# Editing a minibinder against CB1 cannabinoid receptor-interacting protein 1

The target is CB1 cannabinoid receptor-interacting protein 1 from Orbiculariae.

Target sequence: MSEKETQFQVTLGIKRDDGNAMVFYKVDGQRFENDNTIKMKVQTPYKFLLTIRPPQKIKIASAKGEELKMSSEEMSAEFSKYCYQWANNNIPITKKNRRLSFPLLLEIHNLGILELPLQLKFYQANDTTHSAWGKSLHHIEFDCVYKSGRSFVEILKTVYR

Starting binder: SKEELEAIIEDLEKARKLLKRHGKGISKFIIIFSVYRILKKSEVLDKAIKEILEELIEAAEEEDMERIDKLLEKAIKKLKEQAKQ

Here is the predicted structure of the unmutated complex.
């Protein structure tokens, strides 16, 4: 009774939507729920850039209960690409020694739900120092597997690059 | 099969956990409808469990999160009873 598995990789990039400035991240290790913290600013528009190999269809994406607006979709035989816009209107500056859990929830056509767990820290909008202290975040790679008949996609491995 | 019922139980329990983390706005509908669509196609679920899933859709439309959680719990309990047969 072998169940069919579908394997794919999701590559997530995060950039400012009012330009293409990259964000930064810090390796916090085991001090918080996630080893890595992505640094963002309040009152700043962002975009999430998703590439899935081999291609999978994203039906809906959401974060913190809000549907993300898809601004582009590209489908090919080798990959699918998506751009989702998100502006931080209501999340305040993260207090000292705190982190914010910010999962992206993706409904994948024919497969079910994929939760991309992100951990964020929000800085003031005019910050030019602390939000850029750390490593440049080029992308996050999620190795995913879906087992036929299930409602959820599993993440086997996550790598920050 | 028993393995299929156990997988469904795991998925429903995961849905309960996700609803606690994400159960507001559009995210609750995404979770509930995705689970419902997959489970509605199942041939191993009896009619009583499928009726609970239909009630789950009604509770989601009413945004009654307490009822949603109770319905998921009821479905899990019935599935565990079915898996013992």

Every structure and outcome here comes from computer prediction, and nothing is measured in a laboratory.

## 1. K41Q

We begin with K41Q, on the binder's second helix, where the lysine makes no lasting contact with the target. The calculation is indifferent. Glutamine finds no partner either, so we keep the starting design.

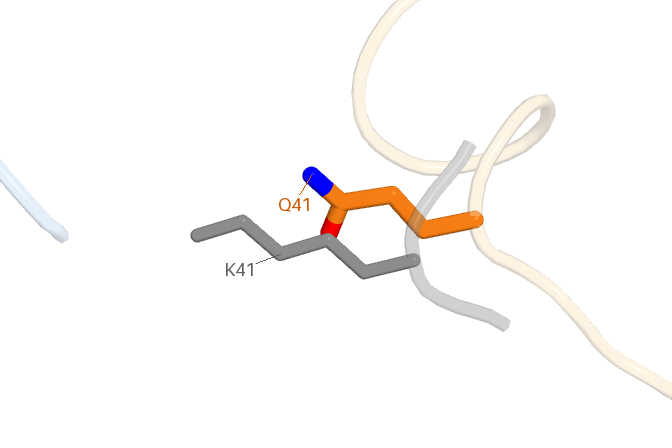
K41Q with no target residue close enough to draw; close-ups show old side chains in gray, new ones in orange and target residues in blue. Only one of the repeated predictions is pictured each time, with dashes for its possible hydrogen bonds; the text follows the consensus of the predictions, so the two can differ.

## 2. S1F, E10Y, K14L, I30F

The binder's S1 grazes target M1, E10 forms a salt bridge with target R150, and K14 and I30 rest against target F152 and I60. Replacing all four is strongly disfavored. The model cannot place this binder reliably, so its contacts offer no explanation.

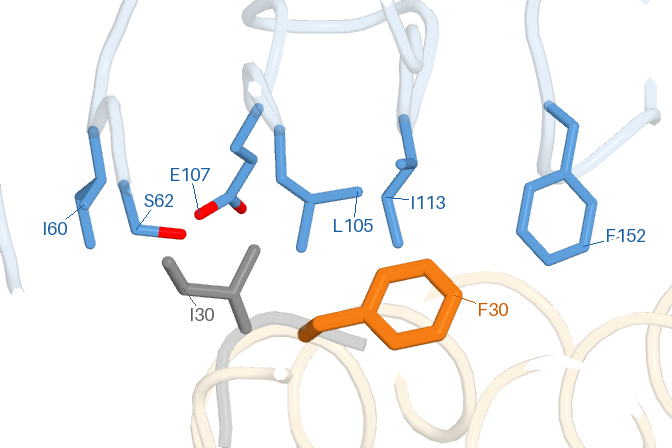
I30F with target I60, L105 and I113.

## 3. I26N

I26, in the loop before helix 2, makes a backbone hydrogen bond to target G65 and leans on E66 and E67. The calculation disfavors I26N. Asparagine keeps the bond but loses the packing, which suggests that a nonpolar side chain is useful here.

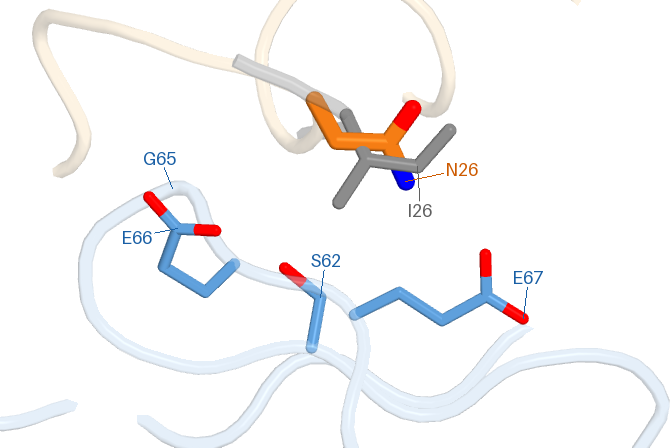
I26N with target G65, E66 and E67.

## 4. I26M

Now I26M replaces that same isoleucine beside target G65, E66 and E67. The result is a tie, and isoleucine stays. The binder shifts, bringing methionine against target S62, G65 and L105. Binder F29 gains contacts while S27, I30 and I31 lose some, so the changes may cancel.

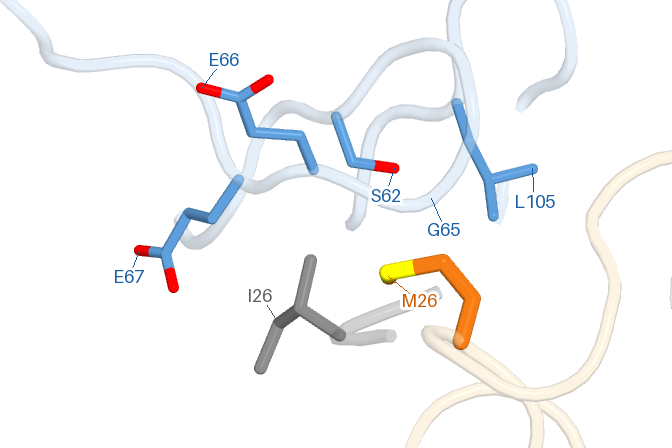
I26M with target S62, G65 and L105.

## 5. R21K, S27T, D46T, I68A

Binder R21 pairs with target E115, and S27 hydrogen-bonds to target S62 and the G65 backbone. D46 and I68 have no stable partners. The calculation sees little difference, and we carry nothing forward. Threonine preserves both bonds through its similar hydroxyl and adds target L105. K21 switches to target E33, while binder H22 loses its bond to E115.

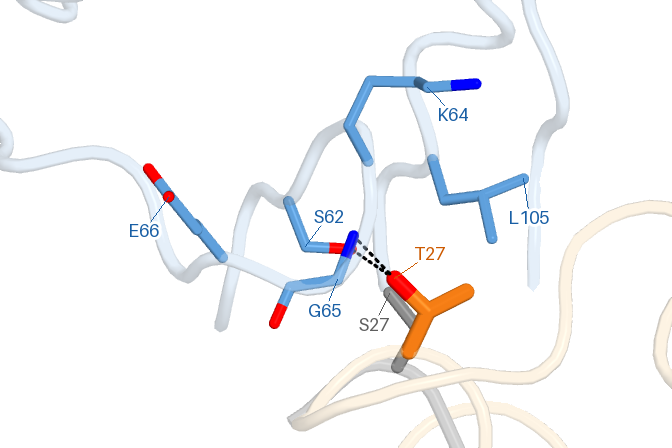
S27T with target S62, G65 and L105.

## 6. D11G, A15V, I26V, V35Y

D11, on helix 1, forms a salt bridge with target R150, bonds to the S151 backbone and touches F152. Binder V35 also meets F152, A15 brushes it, and I26 sits by target G65. This set is heavily disfavored. Glycine gives up both polar links, V15 and Y35 engage nothing, and V26 merely rests on G65. Losing the aspartate is a plausible cause, though this round cannot isolate it.

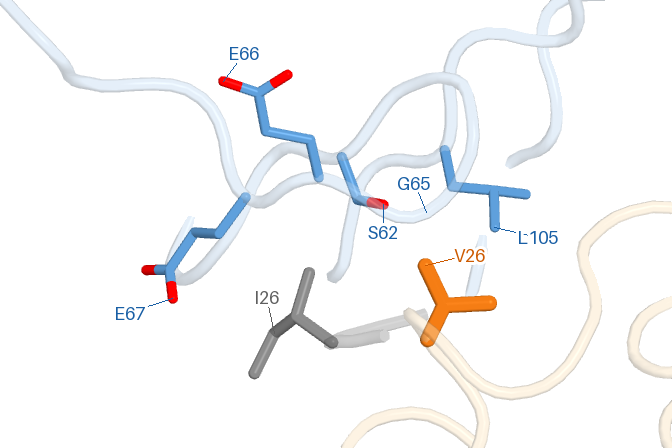
I26V with target G65, E66 and E67.

## 7. D11K, K14V, I26K, I38D

Binder D11 and I38 both contact target R150 and S151, K14 lies against target F152, and I26 borders target G65. The calculation comes down hard against these edits and finds no dependable binding arrangement. A lysine facing R150 could repel it, and charges at 26 and 38 could spoil nonpolar packing, but both ideas are conjecture.

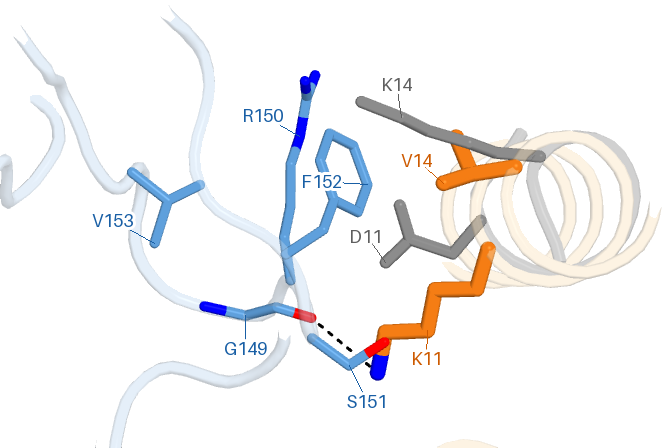
D11K and K14V with target R150, S151 and F152.

## 8. L18F, I30F, I31K, S34H

Binder L18 touches target E115 and F152. On helix 2, I30 meets target I60, I31 meets L105 and I113, and S34 meets I113. The combination is disfavored. In a shifted pose, both phenylalanines reach target I113 and H34 bonds to S151, but K31 has no partner and I26 loses its backbone bond. A charged residue probably suits that hydrophobic patch poorly.

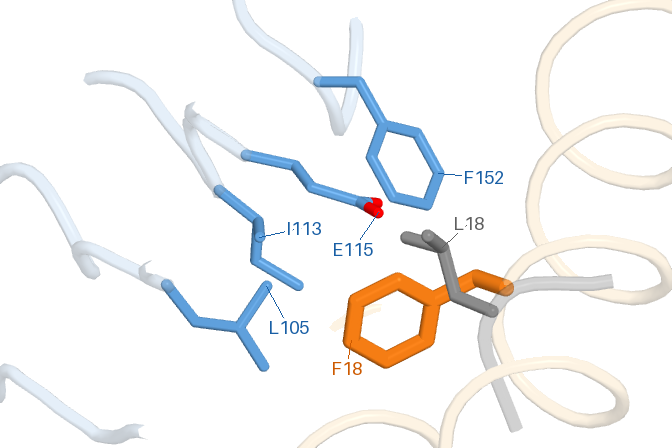
L18F with target L105, I113 and F152.

## 9. D11T, K14W, S27L, R37N

Here the edits replace D11 at target R150, K14 at target F152, S27 with its two hydrogen bonds, and the unengaged R37. The calculation disfavors them. The binder moves, W14 covers target I113 and F152, and N37 skims S151. T11 keeps the S151 backbone bond without the salt bridge, and L27 loses both bonds. The added packing apparently fails to repay those losses.

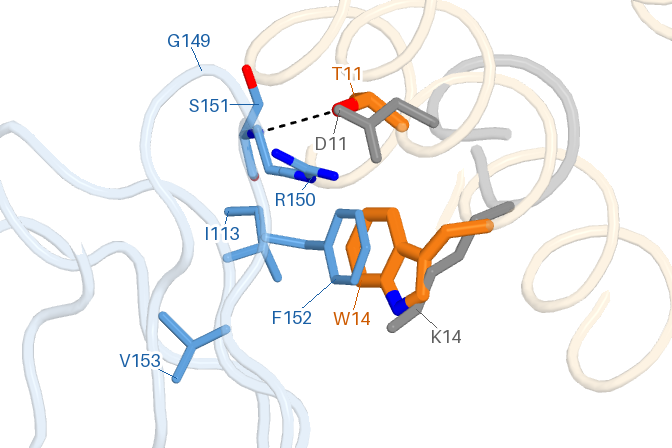
D11T and K14W with target I113, R150 and F152.

## 10. D11H, L18P, R21N, K24E

Binder D11 and R21 form salt bridges with target R150 and E115, L18 touches target E115 and F152, and K24 grazes target K64 and G65. The variant is sharply disfavored, and its placement is too uncertain to interpret. Chemically, we have removed both bridging side chains and put a proline into helix 1, any of which could hurt.

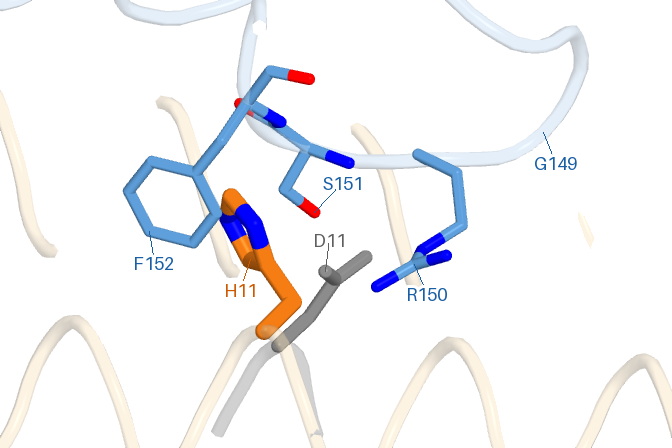
D11H with target R150, S151 and F152.

## 11. S34V

S34 is a small polar residue on helix 2, lying against target I113. The calculation favors S34V, which becomes the best design so far. Valine settles against target S151 and F152, where its nonpolar branches likely suit the aromatic ring. The whole binder shifts too: I26 trades its backbone bond for packing with target K64, G65 and L105, and S27 releases S62. The gain may therefore extend beyond the valine itself.

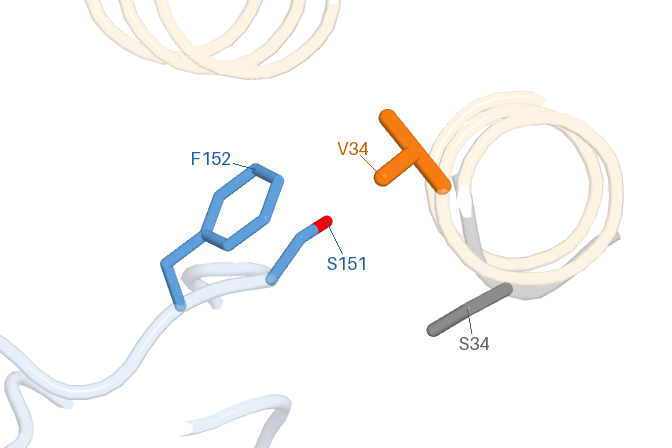
S34V with target S151 and F152, the old binder superimposed on the new pose.

## 12. E10I, K14E, R21Q, K41Y

In the new pose, binder E10 and R21 still pair with target R150 and E115, K14 touches target F152, and K41 now bonds to the target's G149 backbone. These edits are strongly disfavored. E14 keeps its contact, but I10 and Q21 only brush their former partners and Y41 disengages. Losing the salt bridges and the hydrogen bond together probably explains the drop.

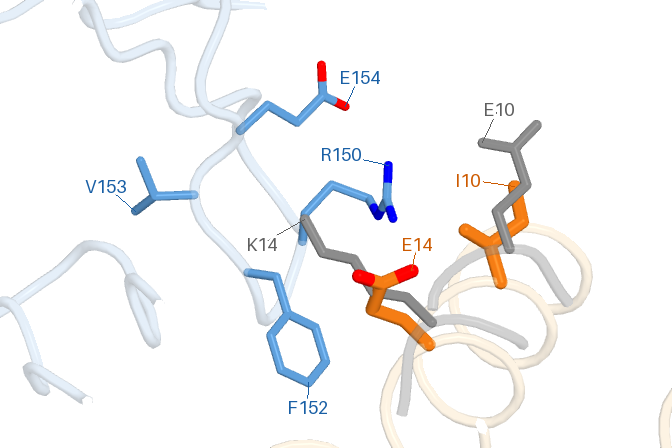
K14E and E10I with target R150 and F152.

## 13. I30V

Binder I30 now rests on target L105 and F152. Shortening it to valine is neither favored nor disfavored, so we keep isoleucine. V30 contacts target I113 instead, and binder L18 picks up L105, perhaps compensating for the smaller side chain.

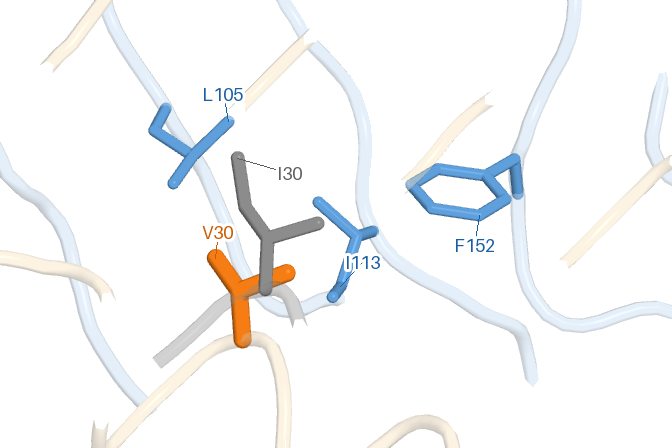
I30V with target L105, I113 and F152.

## 14. L18H, H22M, I30V, K41E

Binder L18 touches target F152, and H22 lies against target P103 and L105 while bonding to E115. I30 meets L105 and F152, and K41 holds the G149 backbone. The set is disfavored by a wide margin. H18 takes over the E115 bond, but M22 and V30 both miss L105. E41 loses its link, as expected for a side chain that cannot donate a hydrogen bond. Since I30V alone is neutral, suspicion falls on the other edits or their combination.

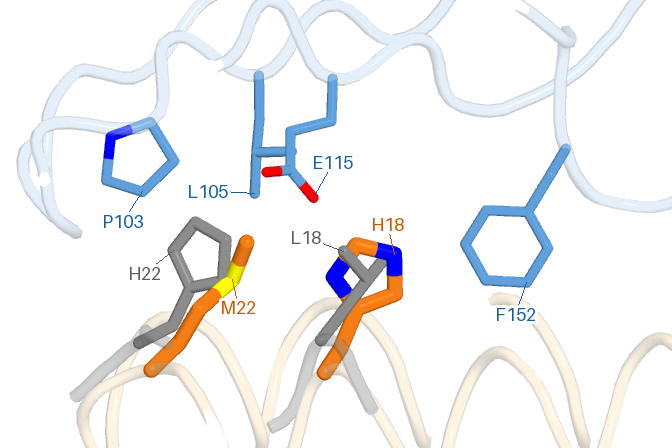
H22M and L18H with target P103, L105, E115 and F152.

## 15. F29M, F33T, R37M, K41Q

These edits run along helix 2. F29 and F33 both touch target E107 and I113, with F33 also reaching G112 and S151. R37 bonds to target Y146 and the L111 and R150 backbones, and K41 to the G149 backbone.

The calculation favors this set, giving us a new best design so far. M29 spreads across target I60, L105, L106 and E107, while T33 retains E107, G112 and I113. M37 fits against N110, L111, G112, Y146 and S151. Q41 keeps the G149 bond and adds Y146 and the R150 backbone, former partners of the arginine.

Flexible methionines may follow this surface better while glutamine supplies the polar links. No single edit can claim the credit, and K41Q alone makes no difference in the starting pose.

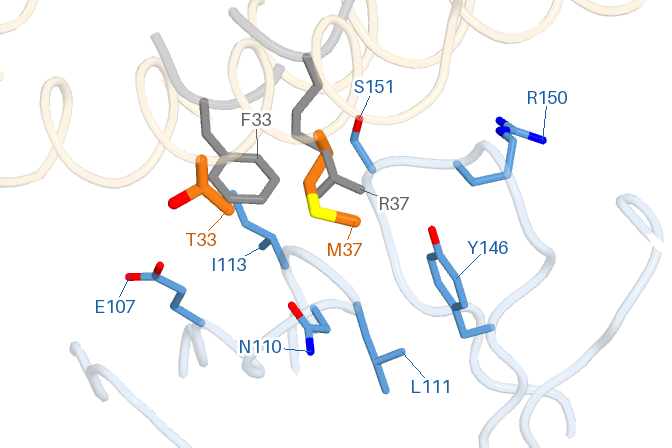
R37M and F33T with target E107, N110, L111, I113 and Y146.

## 16. R21K

Binder R21 still forms its salt bridge with target E115. R21K comes out about even, and arginine stays. Lysine keeps the bridge, although binder L18 slips off target L105, suggesting that either positive side chain can serve.

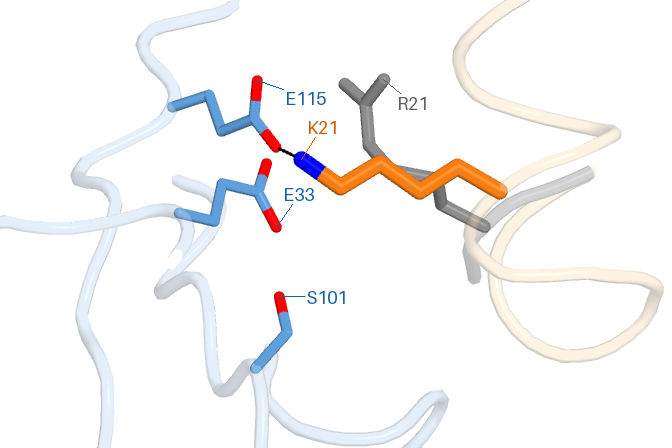
R21K with target E33, S101 and E115.

## What this target wants

The overall best design comes from round 15 and carries F29M, F33T, S34V, R37M and K41Q. The calculation favors it strongly over the start and predicts its interface with confidence.

Final binder: SKEELEAIIEDLEKARKLLKRHGKGISKMIIITVVYMILKQSEVLDKAIKEILEELIEAAEEEDMERIDKLLEKAIKKLKEQAKQ

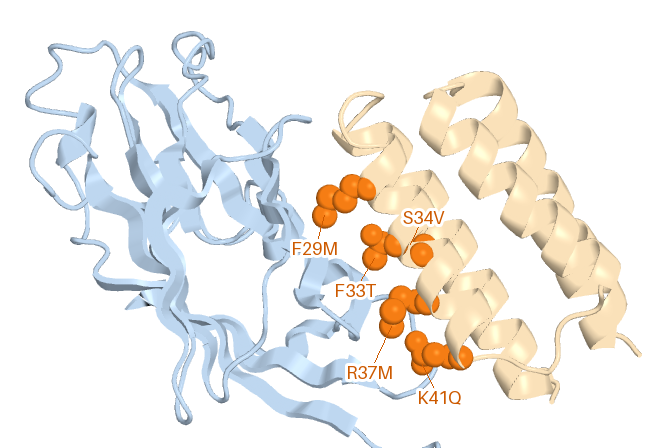
The final complex, with the target pale blue, the binder pale orange and the changed side chains as orange spheres.

The predictions favor a largely nonpolar center. Binder L18, I26, M29 and I30 cover the target's I60, L105 and I113, V34 meets F152, and M37 lies by L111 and Y146. A small threonine suffices at 33. The clearest isolated lessons are valine over serine at 34, and isoleucine or methionine over asparagine at 26.

Around that center, they favor matched polar partners: acidic binder residues at 10 and 11 for target R150, and a positive residue at 21 plus H22 for target E115. At 41 they favor a hydrogen-bond donor such as glutamine for the target's Y146 and the G149 and R150 backbones.

The predictions argue against removing the salt bridges, placing charges on the hydrophobic patch, or putting proline in helix 1, although each of those warnings rests on edits made in groups.